Designing a minibinder against an ArnR1-like winged helix-turn-helix protein

The target, an ArnR1-like winged helix-turn-helix domain-containing protein from Candidatus Hydrogenedentes, has this sequence: MAHNRAFVERQRDIRLEVLNRLYDQRSANAKPPSPDFVWERELLRTDCAPDEVRFALGYLAETGEIAADGCKYRITAAGIRAVERLLLDHEGD

The starting binder, 93 residues long, is: SKKKKEFKKKIKIIEKIVKENEDSDDKQLKKEMKQLYKDLKELMKELENADEEDAEDLKNKIERGINHFKDVFLELIEKHGKYEALGILALLN

Co-folded model of the target and the binder:
Amino acid sequence: MAHNRAFVERQRDIRLEVLNRLYDQRSANAKPPSPDFVWERELLRTDCAPDEVRFALGYLAETGEIAADGCKYRITAAGIRAVERLLLDHEGD
Amino acid sequence: SKKKKEFKKKIKIIEKIVKENEDSDDKQLKKEMKQLYKDLKELMKELENADEEDAEDLKNKIERGINHFKDVFLELIEKHGKYEALGILALLN
Repeated sequence: MAHNRAFVERQRDIRLEVLNRLYDQRSANAKPPSPDFVWERELLRTDCAPDEVRFALGYLAETGEIAADGCKYRITAAGIRAVERLLLDHEGD
Repeated sequence: SKKKKEFKKKIKIIEKIVKENEDSDDKQLKKEMKQLYKDLKELMKELENADEEDAEDLKNKIERGINHFKDVFLELIEKHGKYEALGILALLN
């Protein structure tokens, strides 16, 4: 896959959106009757191809920030720390 | 109850659809349908054991899961030109 600045910036945005969406899902479901997962279909976007989202999901799974269960994903403790670090401790923002 | 019987019928139809499409070349849609079927069966087990406080939420989750399955199966039909299957899809309404 050829890389350019636009693709890199989209990847960064997709990863942040995924982490935020999954953070919200897990934080809202203290005692759910079902797991704290979000389906891949709910993470897909209309402004890019599904494979761009799947690439971002694969990356986040490899870094350990999300965990996959088939077509469903959840945020891990490492992902939660990453989201909270960005929101709370990032200087110069 | 009437709603539980309705769900059982639709989940049985979903099982048949999943089995009949096991040979599909579309690995992603096939995987998603299989996982939805598994989740719906688990939700149905929870509903059969639920008290009234939890039952309404479980019914809503089952309804959303059936609708999710309908969307995935419709995508499979459209993507692969399997329009003869629209009659089967209508049984989930």

The binder's second and third helices face a site that includes the target's loop residue W39, helical R41, and the G70 to K72 stretch where a loop enters a strand. All structures and binding effects here are computed, not measured.

Each mutant is built on the current lead, initially the starting binder, and its substitutions are kept only if it becomes the new lead. Substituted residues belong to the binder, and the partners they contact belong to the target.

What happens with Q28M and L36S? Q28 hydrogen-bonds to E40 and rests against target R54, while L36 lies on W39. The pair is predicted to diminish binding sharply. No reliable pose emerges, perhaps because methionine gives up a polar contact and serine is too small to cover tryptophan.

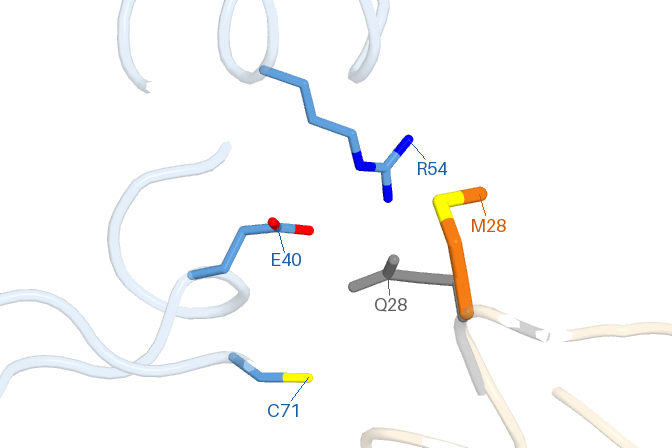
Q28M near target E40, R54 and C71, with the old side chain gray, the new one orange and target residues blue. Each close-up shows one of several predicted models, with close polar atoms joined by dashes; the text follows the consensus of the predictions, so the two can differ.

What about D54R and D57Y, at third-helix positions with no consistent target contact? This mutant is predicted to boost binding and becomes the current lead. In a shifted pose, the arginine hydrogen-bonds to the backbone of K31 and P33. The tyrosine lies against N29 and P35 and hydrogen-bonds to Q25 and the P35 backbone. Longer side chains apparently reach a loop the aspartates miss.

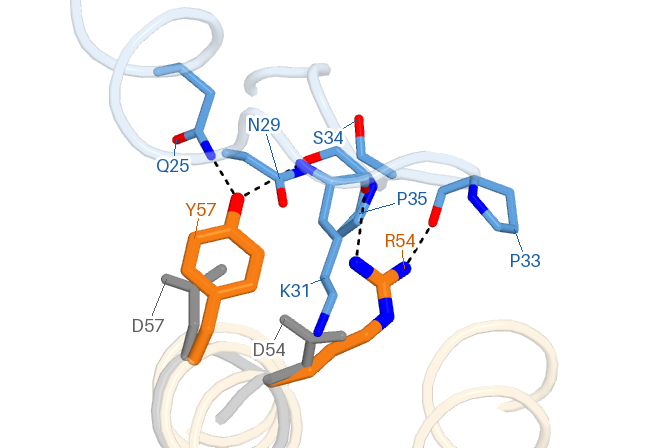
D54R and D57Y with target Q25, N29, K31, P33 and P35.

How do E32L, L43M and R54H fare? E32 forms a salt bridge with R41, L43 touches P35 and W39, and binder R54 bonds to the loop backbone. Predicted binding falls steeply. The model finds no dependable pose, and the loss of E32's charge is one possible cause.

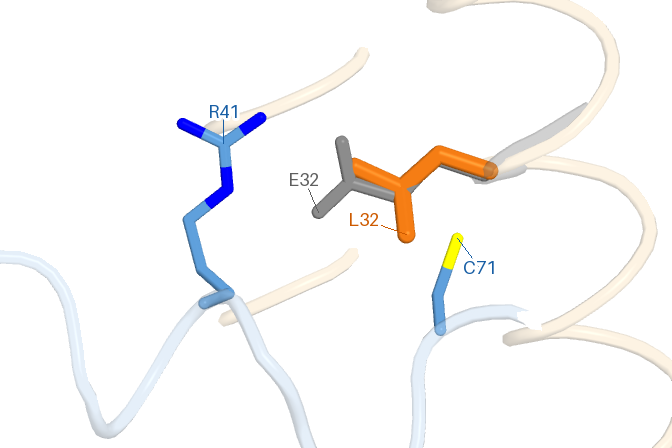
E32L beside target R41 and C71.

What follows from E32D and D39Y? E32 pairs with R41, while D39 pairs with K72, touches F37 and hydrogen-bonds to W39. Together they are predicted to diminish binding greatly. The pose is uncertain, but shortening one acid and removing the other could disrupt both salt bridges.

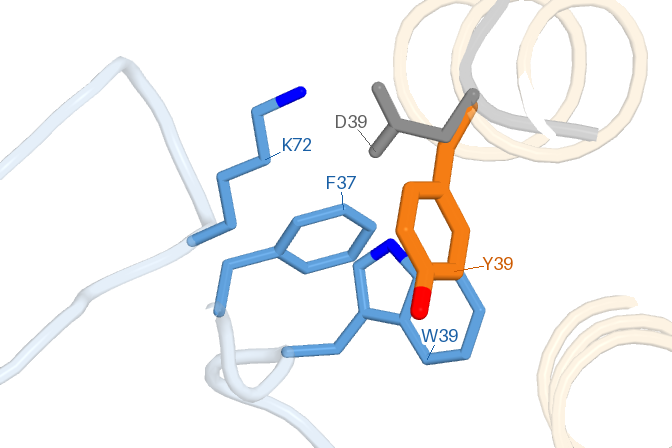
D39Y with target F37, W39 and K72.

And D39M with G65V? D39 engages F37, W39 and K72, and G65 only grazes W39. A large loss of binding is predicted, with no convincing pose. Methionine cannot form a salt bridge, and valine may crowd the tryptophan.

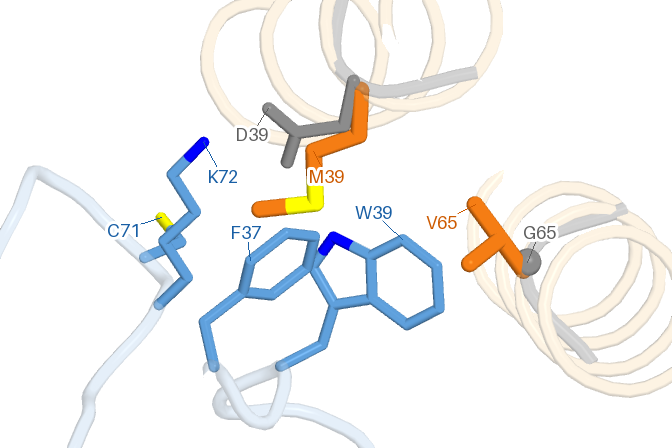
D39M and G65V near target F37, W39 and K72.

What do L29F, E32F and D39S do? L29 brushes R41, and the acids pair with R41 and K72. The trio is predicted to diminish binding severely. No pose can be trusted, plausibly because both positive target residues lose an acidic partner.

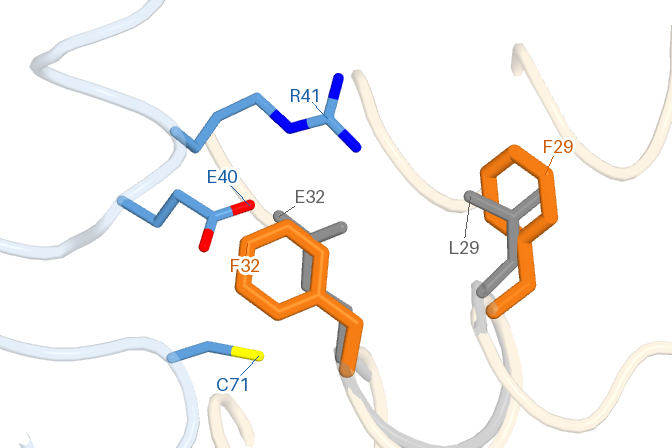
E32F and L29F near target E40, R41 and C71.

How does Q28L with R64F compare? Q28 now only skims E40, C71 and target R54, while R64 forms a salt bridge with E42. Binding is predicted to drop markedly. L28 makes no lasting contact, F64 lies against W39, R41 and E42, and binder Y57 leaves P35. The new packing seems a poor trade for the charge pair.

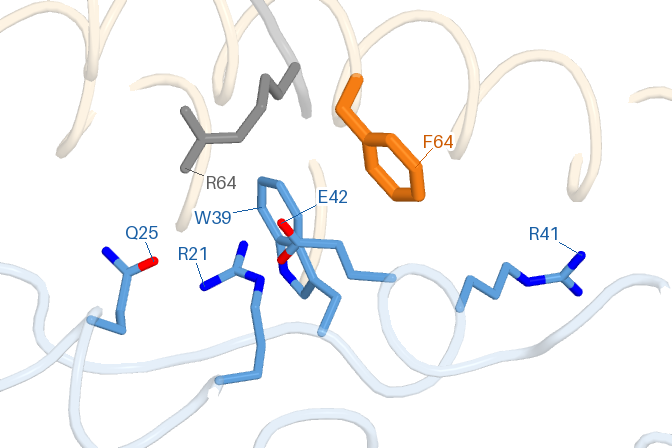
R64F with target W39, R41 and E42.

What comes of L36V, K61R and E75K? L36 touches W39, K61 lies along F37 and W39 and bonds to the F37 backbone, and E75 pairs with R41. These substitutions are predicted to diminish binding heavily. No clear pose forms, and a lysine facing R41 may contribute by turning attraction into repulsion.

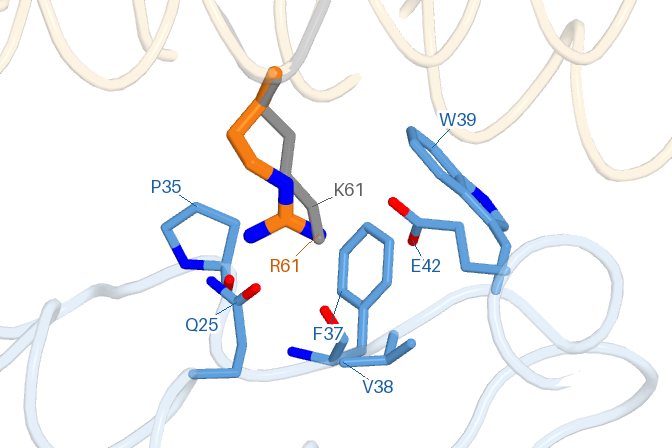
K61R near target F37, V38 and W39.

What about K59M and K61M? K59 has no regular partner, whereas K61 contacts F37 and W39. The pair is predicted to boost binding greatly, making this the current lead. M59 stays off the target, while M61 nestles against F37, V38, W39 and K72, its backbone hydrogen-bonding to W39. An uncharged, flexible chain probably suits this largely nonpolar patch, though M59 could also contribute.

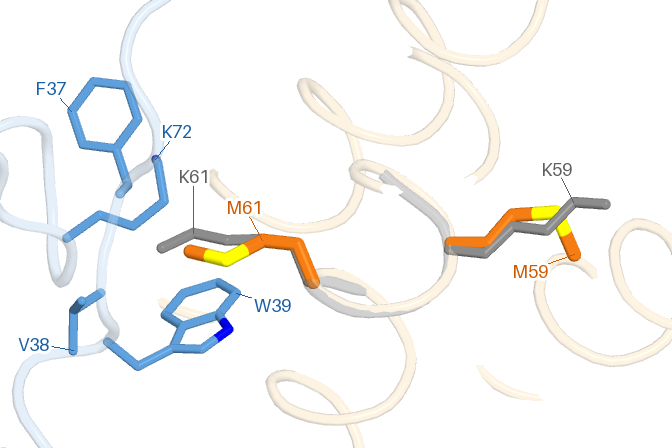
K61M and K59M with target F37, V38, W39 and K72.

What if R54D, Y57D and M61K restore the starting residues? Binder R54 now bonds to S34, Y57 contacts D36 and the F37 backbone, and M61 covers the patch around W39. The reversal is predicted to diminish binding substantially. The pose moves and the aspartates barely reach the loop, which likely outweighs a new salt bridge from K61 to E42.

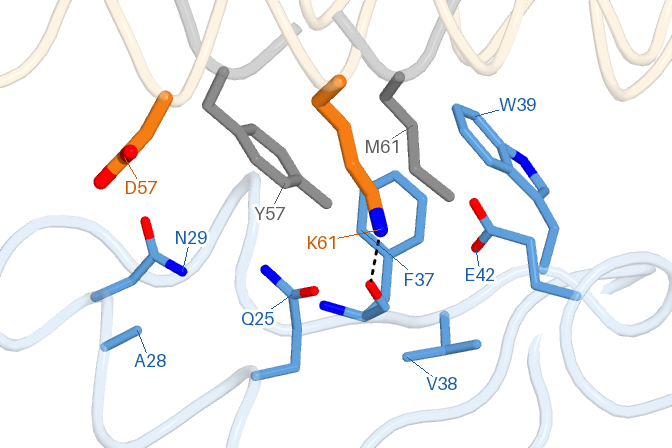
M61K and Y57D with target N29, F37, W39 and E42.

How do Q35E, H68V and A85G fare? Q35 touches G70 and C71, H68 contacts W39 and R41 and hydrogen-bonds to E42, and A85 has no steady partner. Predicted binding improves, and this mutant takes over as the current lead. E35 adds a salt bridge with K72 and a hydrogen bond to the C71 backbone. V68 keeps the histidine's packing without its hydrogen bond, and G85 stays off the target. The added charge pair is a plausible reason, though it is not tested alone.

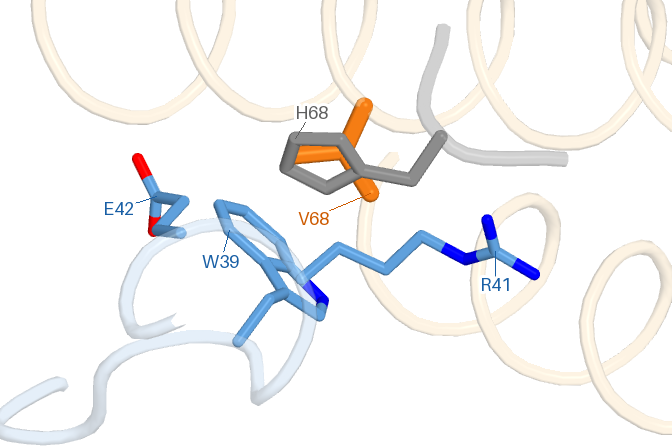
H68V against target W39, R41 and E42.

What is the effect of R54V, M61K and V68Q? Binder R54 bonds to the S34 backbone, M61 now rests on P35 and F37, and V68 touches W39, R41 and E42. The combination is predicted to diminish binding sharply. V54 touches K31, K61 bonds to the F37 backbone, and Q68 loses R41. Binder E35 also parts from K72, so the effect may spread across both helices.

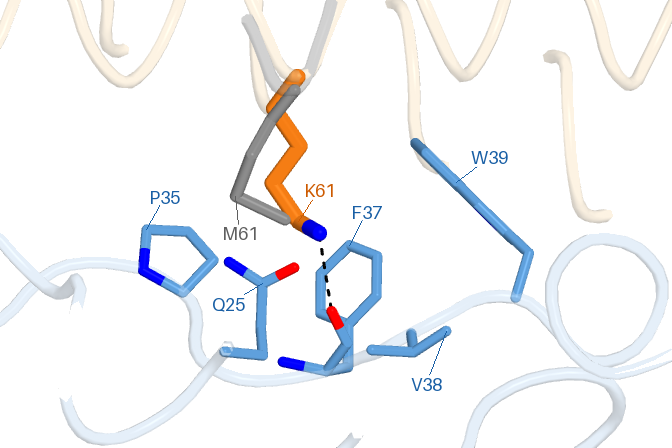
M61K with target P35, F37 and W39.

And E32D, E35W and L43I? E32 pairs with R41, E35 pairs with K72, and L43 touches P35 and W39. Weaker binding is predicted. D32 scarcely reaches R41, W35 finds no stable partner, and I43 keeps only W39. Position 32 appears to need glutamate's length as well as its charge.

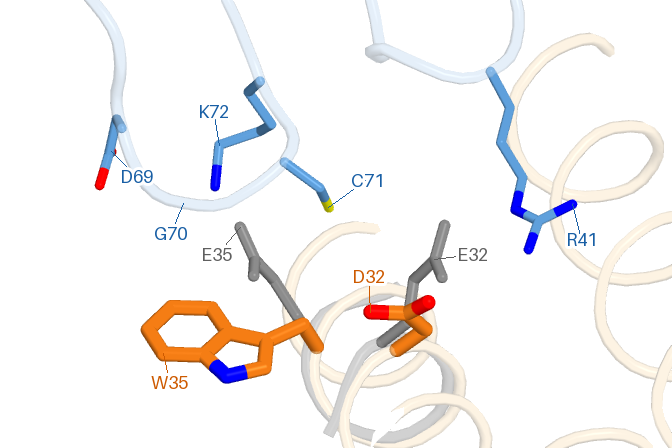
E35W and E32D near target R41, C71 and K72.

What happens with E32R, L43Y and M61L? E32 contacts R41 and C71, L43 contacts P35 and W39, and M61 contacts P35 and F37. This mutant is predicted to diminish binding greatly. In an altered pose, Y43 hydrogen-bonds to K72 and L61 lies on F37 and W39. R32 sits near the like-charged target R54 and binder E35 loses K72, suggesting that charge matching suffers.

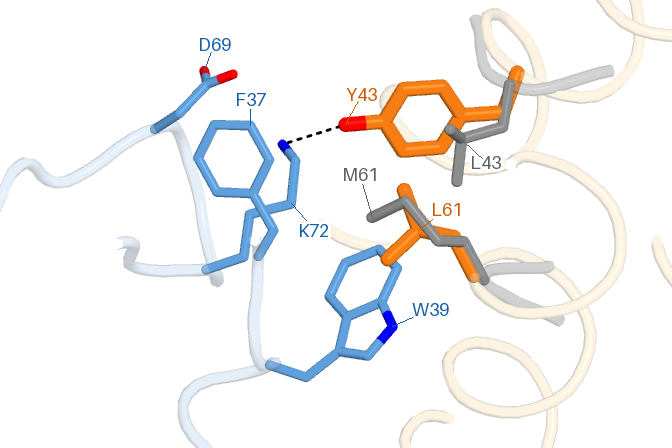
M61L and L43Y with target F37, W39 and K72.

What do E35D, Y57S and R64N bring? E35 pairs with K72, Y57 spans Q25, A28, N29 and P35, and R64 bonds to Q25 and E42, close to the positive R21. A steep decline in binding is predicted. D35 loses steady contact, while S57 and N64 make only hydrogen bonds, to N29 and E42 respectively. The shorter side chains probably lack the necessary reach.

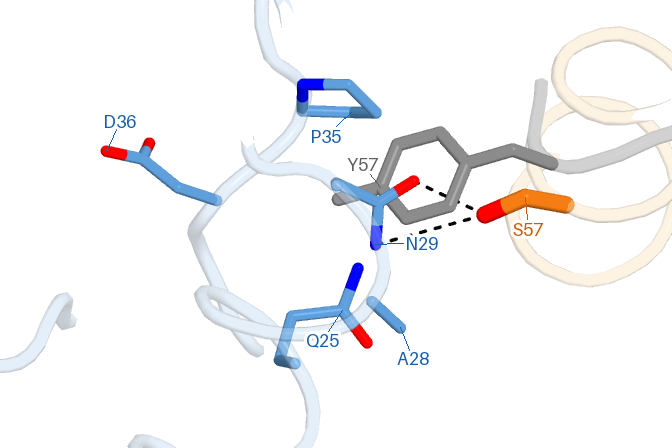
Y57S near target Q25, A28, N29 and P35.

How about D39N, R54I and V72A? D39 bonds to W39 and K72, binder R54 bonds to the S34 backbone, and V72 touches R41. The set is predicted to diminish binding. I54 meets P33 and A72 still touches R41. N39 hydrogen-bonds to the backbone of D69 and C71, which may not make up for its lost salt bridge.

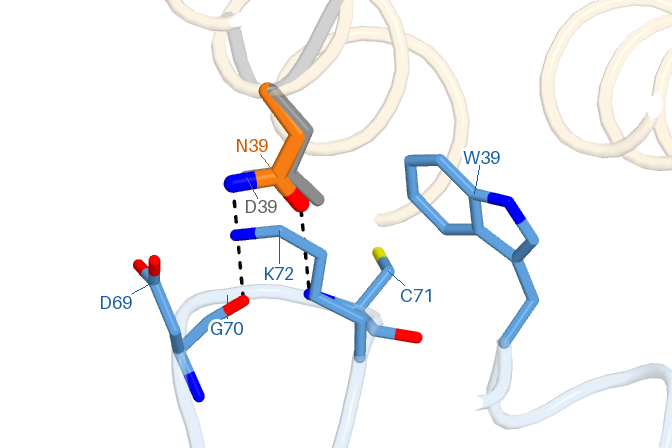
D39N with target W39, D69, C71 and K72.

What results from E35F, M61K and V68S? E35 engages G70, C71 and K72, M61 touches P35 and F37, and V68 meets W39, R41 and E42. Binding is expected to weaken. F35 retains only G70 and S68 only R41. K61 gains polar bonds to Q25, F37 and E42, but these apparently do not offset the losses.

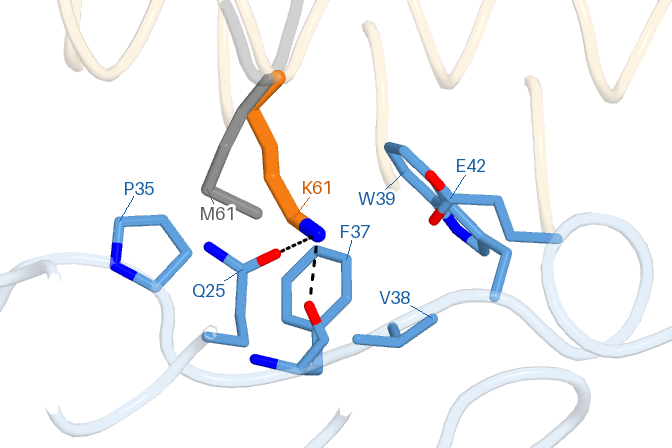
M61K with target Q25, F37, W39 and E42.

What about L29A, E53Q and R54T? L29 grazes R41, E53 lacks a steady partner, and binder R54 bonds to the S34 backbone. Predicted binding is essentially unchanged, so the current lead stays. A29 loses contact, Q53 touches A30, and T54 brushes K31 and S34. The arginine seems dispensable here, though a new salt bridge from binder D51 to target K31 may compensate.

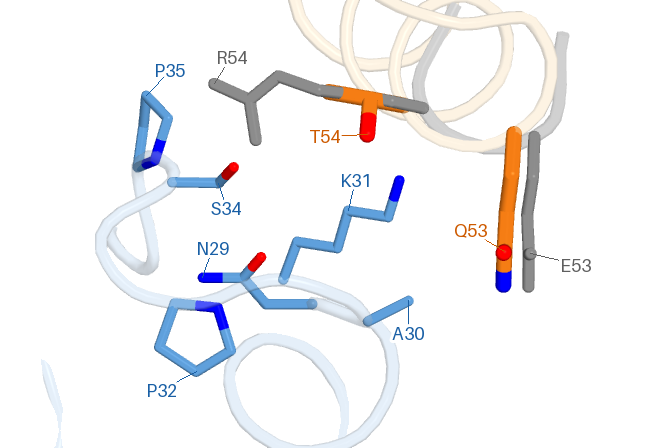
R54T and E53Q near target A30, K31 and S34.

How do L43F, E53L and R64Y compare? L43 touches P35 and W39, E53 has no regular contact, and R64 bonds to Q25 and E42. They are predicted to diminish binding. F43 meets F37 and W39, L53 stays off the target, and Y64 touches W39 and hydrogen-bonds to E42. The pose shifts, and losing the salt bridges from binder positions 35 and 64 may explain the decline.

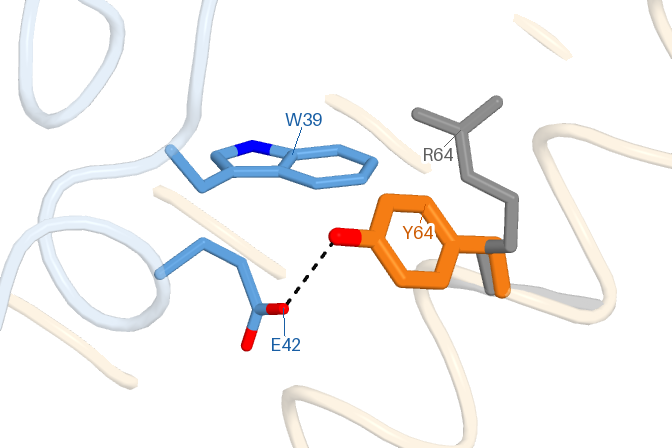
R64Y beside target W39 and E42.

The best design overall carries Q35E, D54R, D57Y, K59M, K61M, H68V and A85G. It has a confidently modelled interface and is predicted to bind far better than the start. Its sequence is: SKKKKEFKKKIKIIEKIVKENEDSDDKQLKKEMKELYKDLKELMKELENADEERAEYLMNMIERGINVFKDVFLELIEKHGKYEGLGILALLN

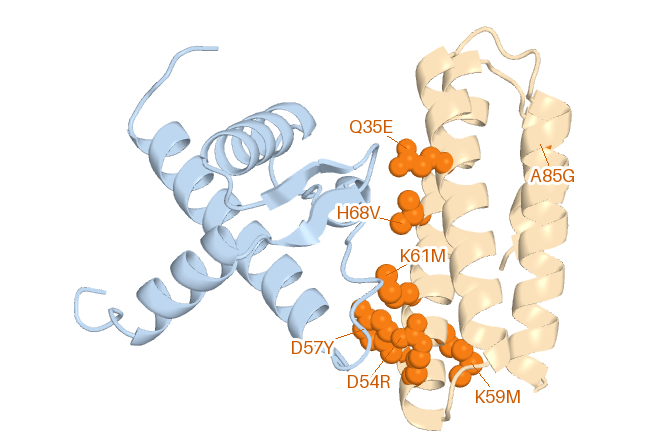
The final complex, with the target pale blue, the binder pale orange and side chains that differ from the start as orange spheres.

The predictions favor a binder with nonpolar packing flanked by matched charges. On the binder, E32 and E75 pair with target R41, E35 and D39 with target K72, and R64 with target E42. Binder L36, L43 and V68 cover target W39, with M61 on the neighboring P35 and F37. Binder Y57 supplies both a ring and a hydroxyl for the surface around target Q25, N29 and P35, while position 54 appears more tolerant.

The predictions argue against removing or reversing those charges, shortening E32 or E35, placing aromatic rings at 35 or 64, and returning lysine to 61. Because every mutant combines substitutions, these preferences are inferred from recurring patterns rather than established for any single residue.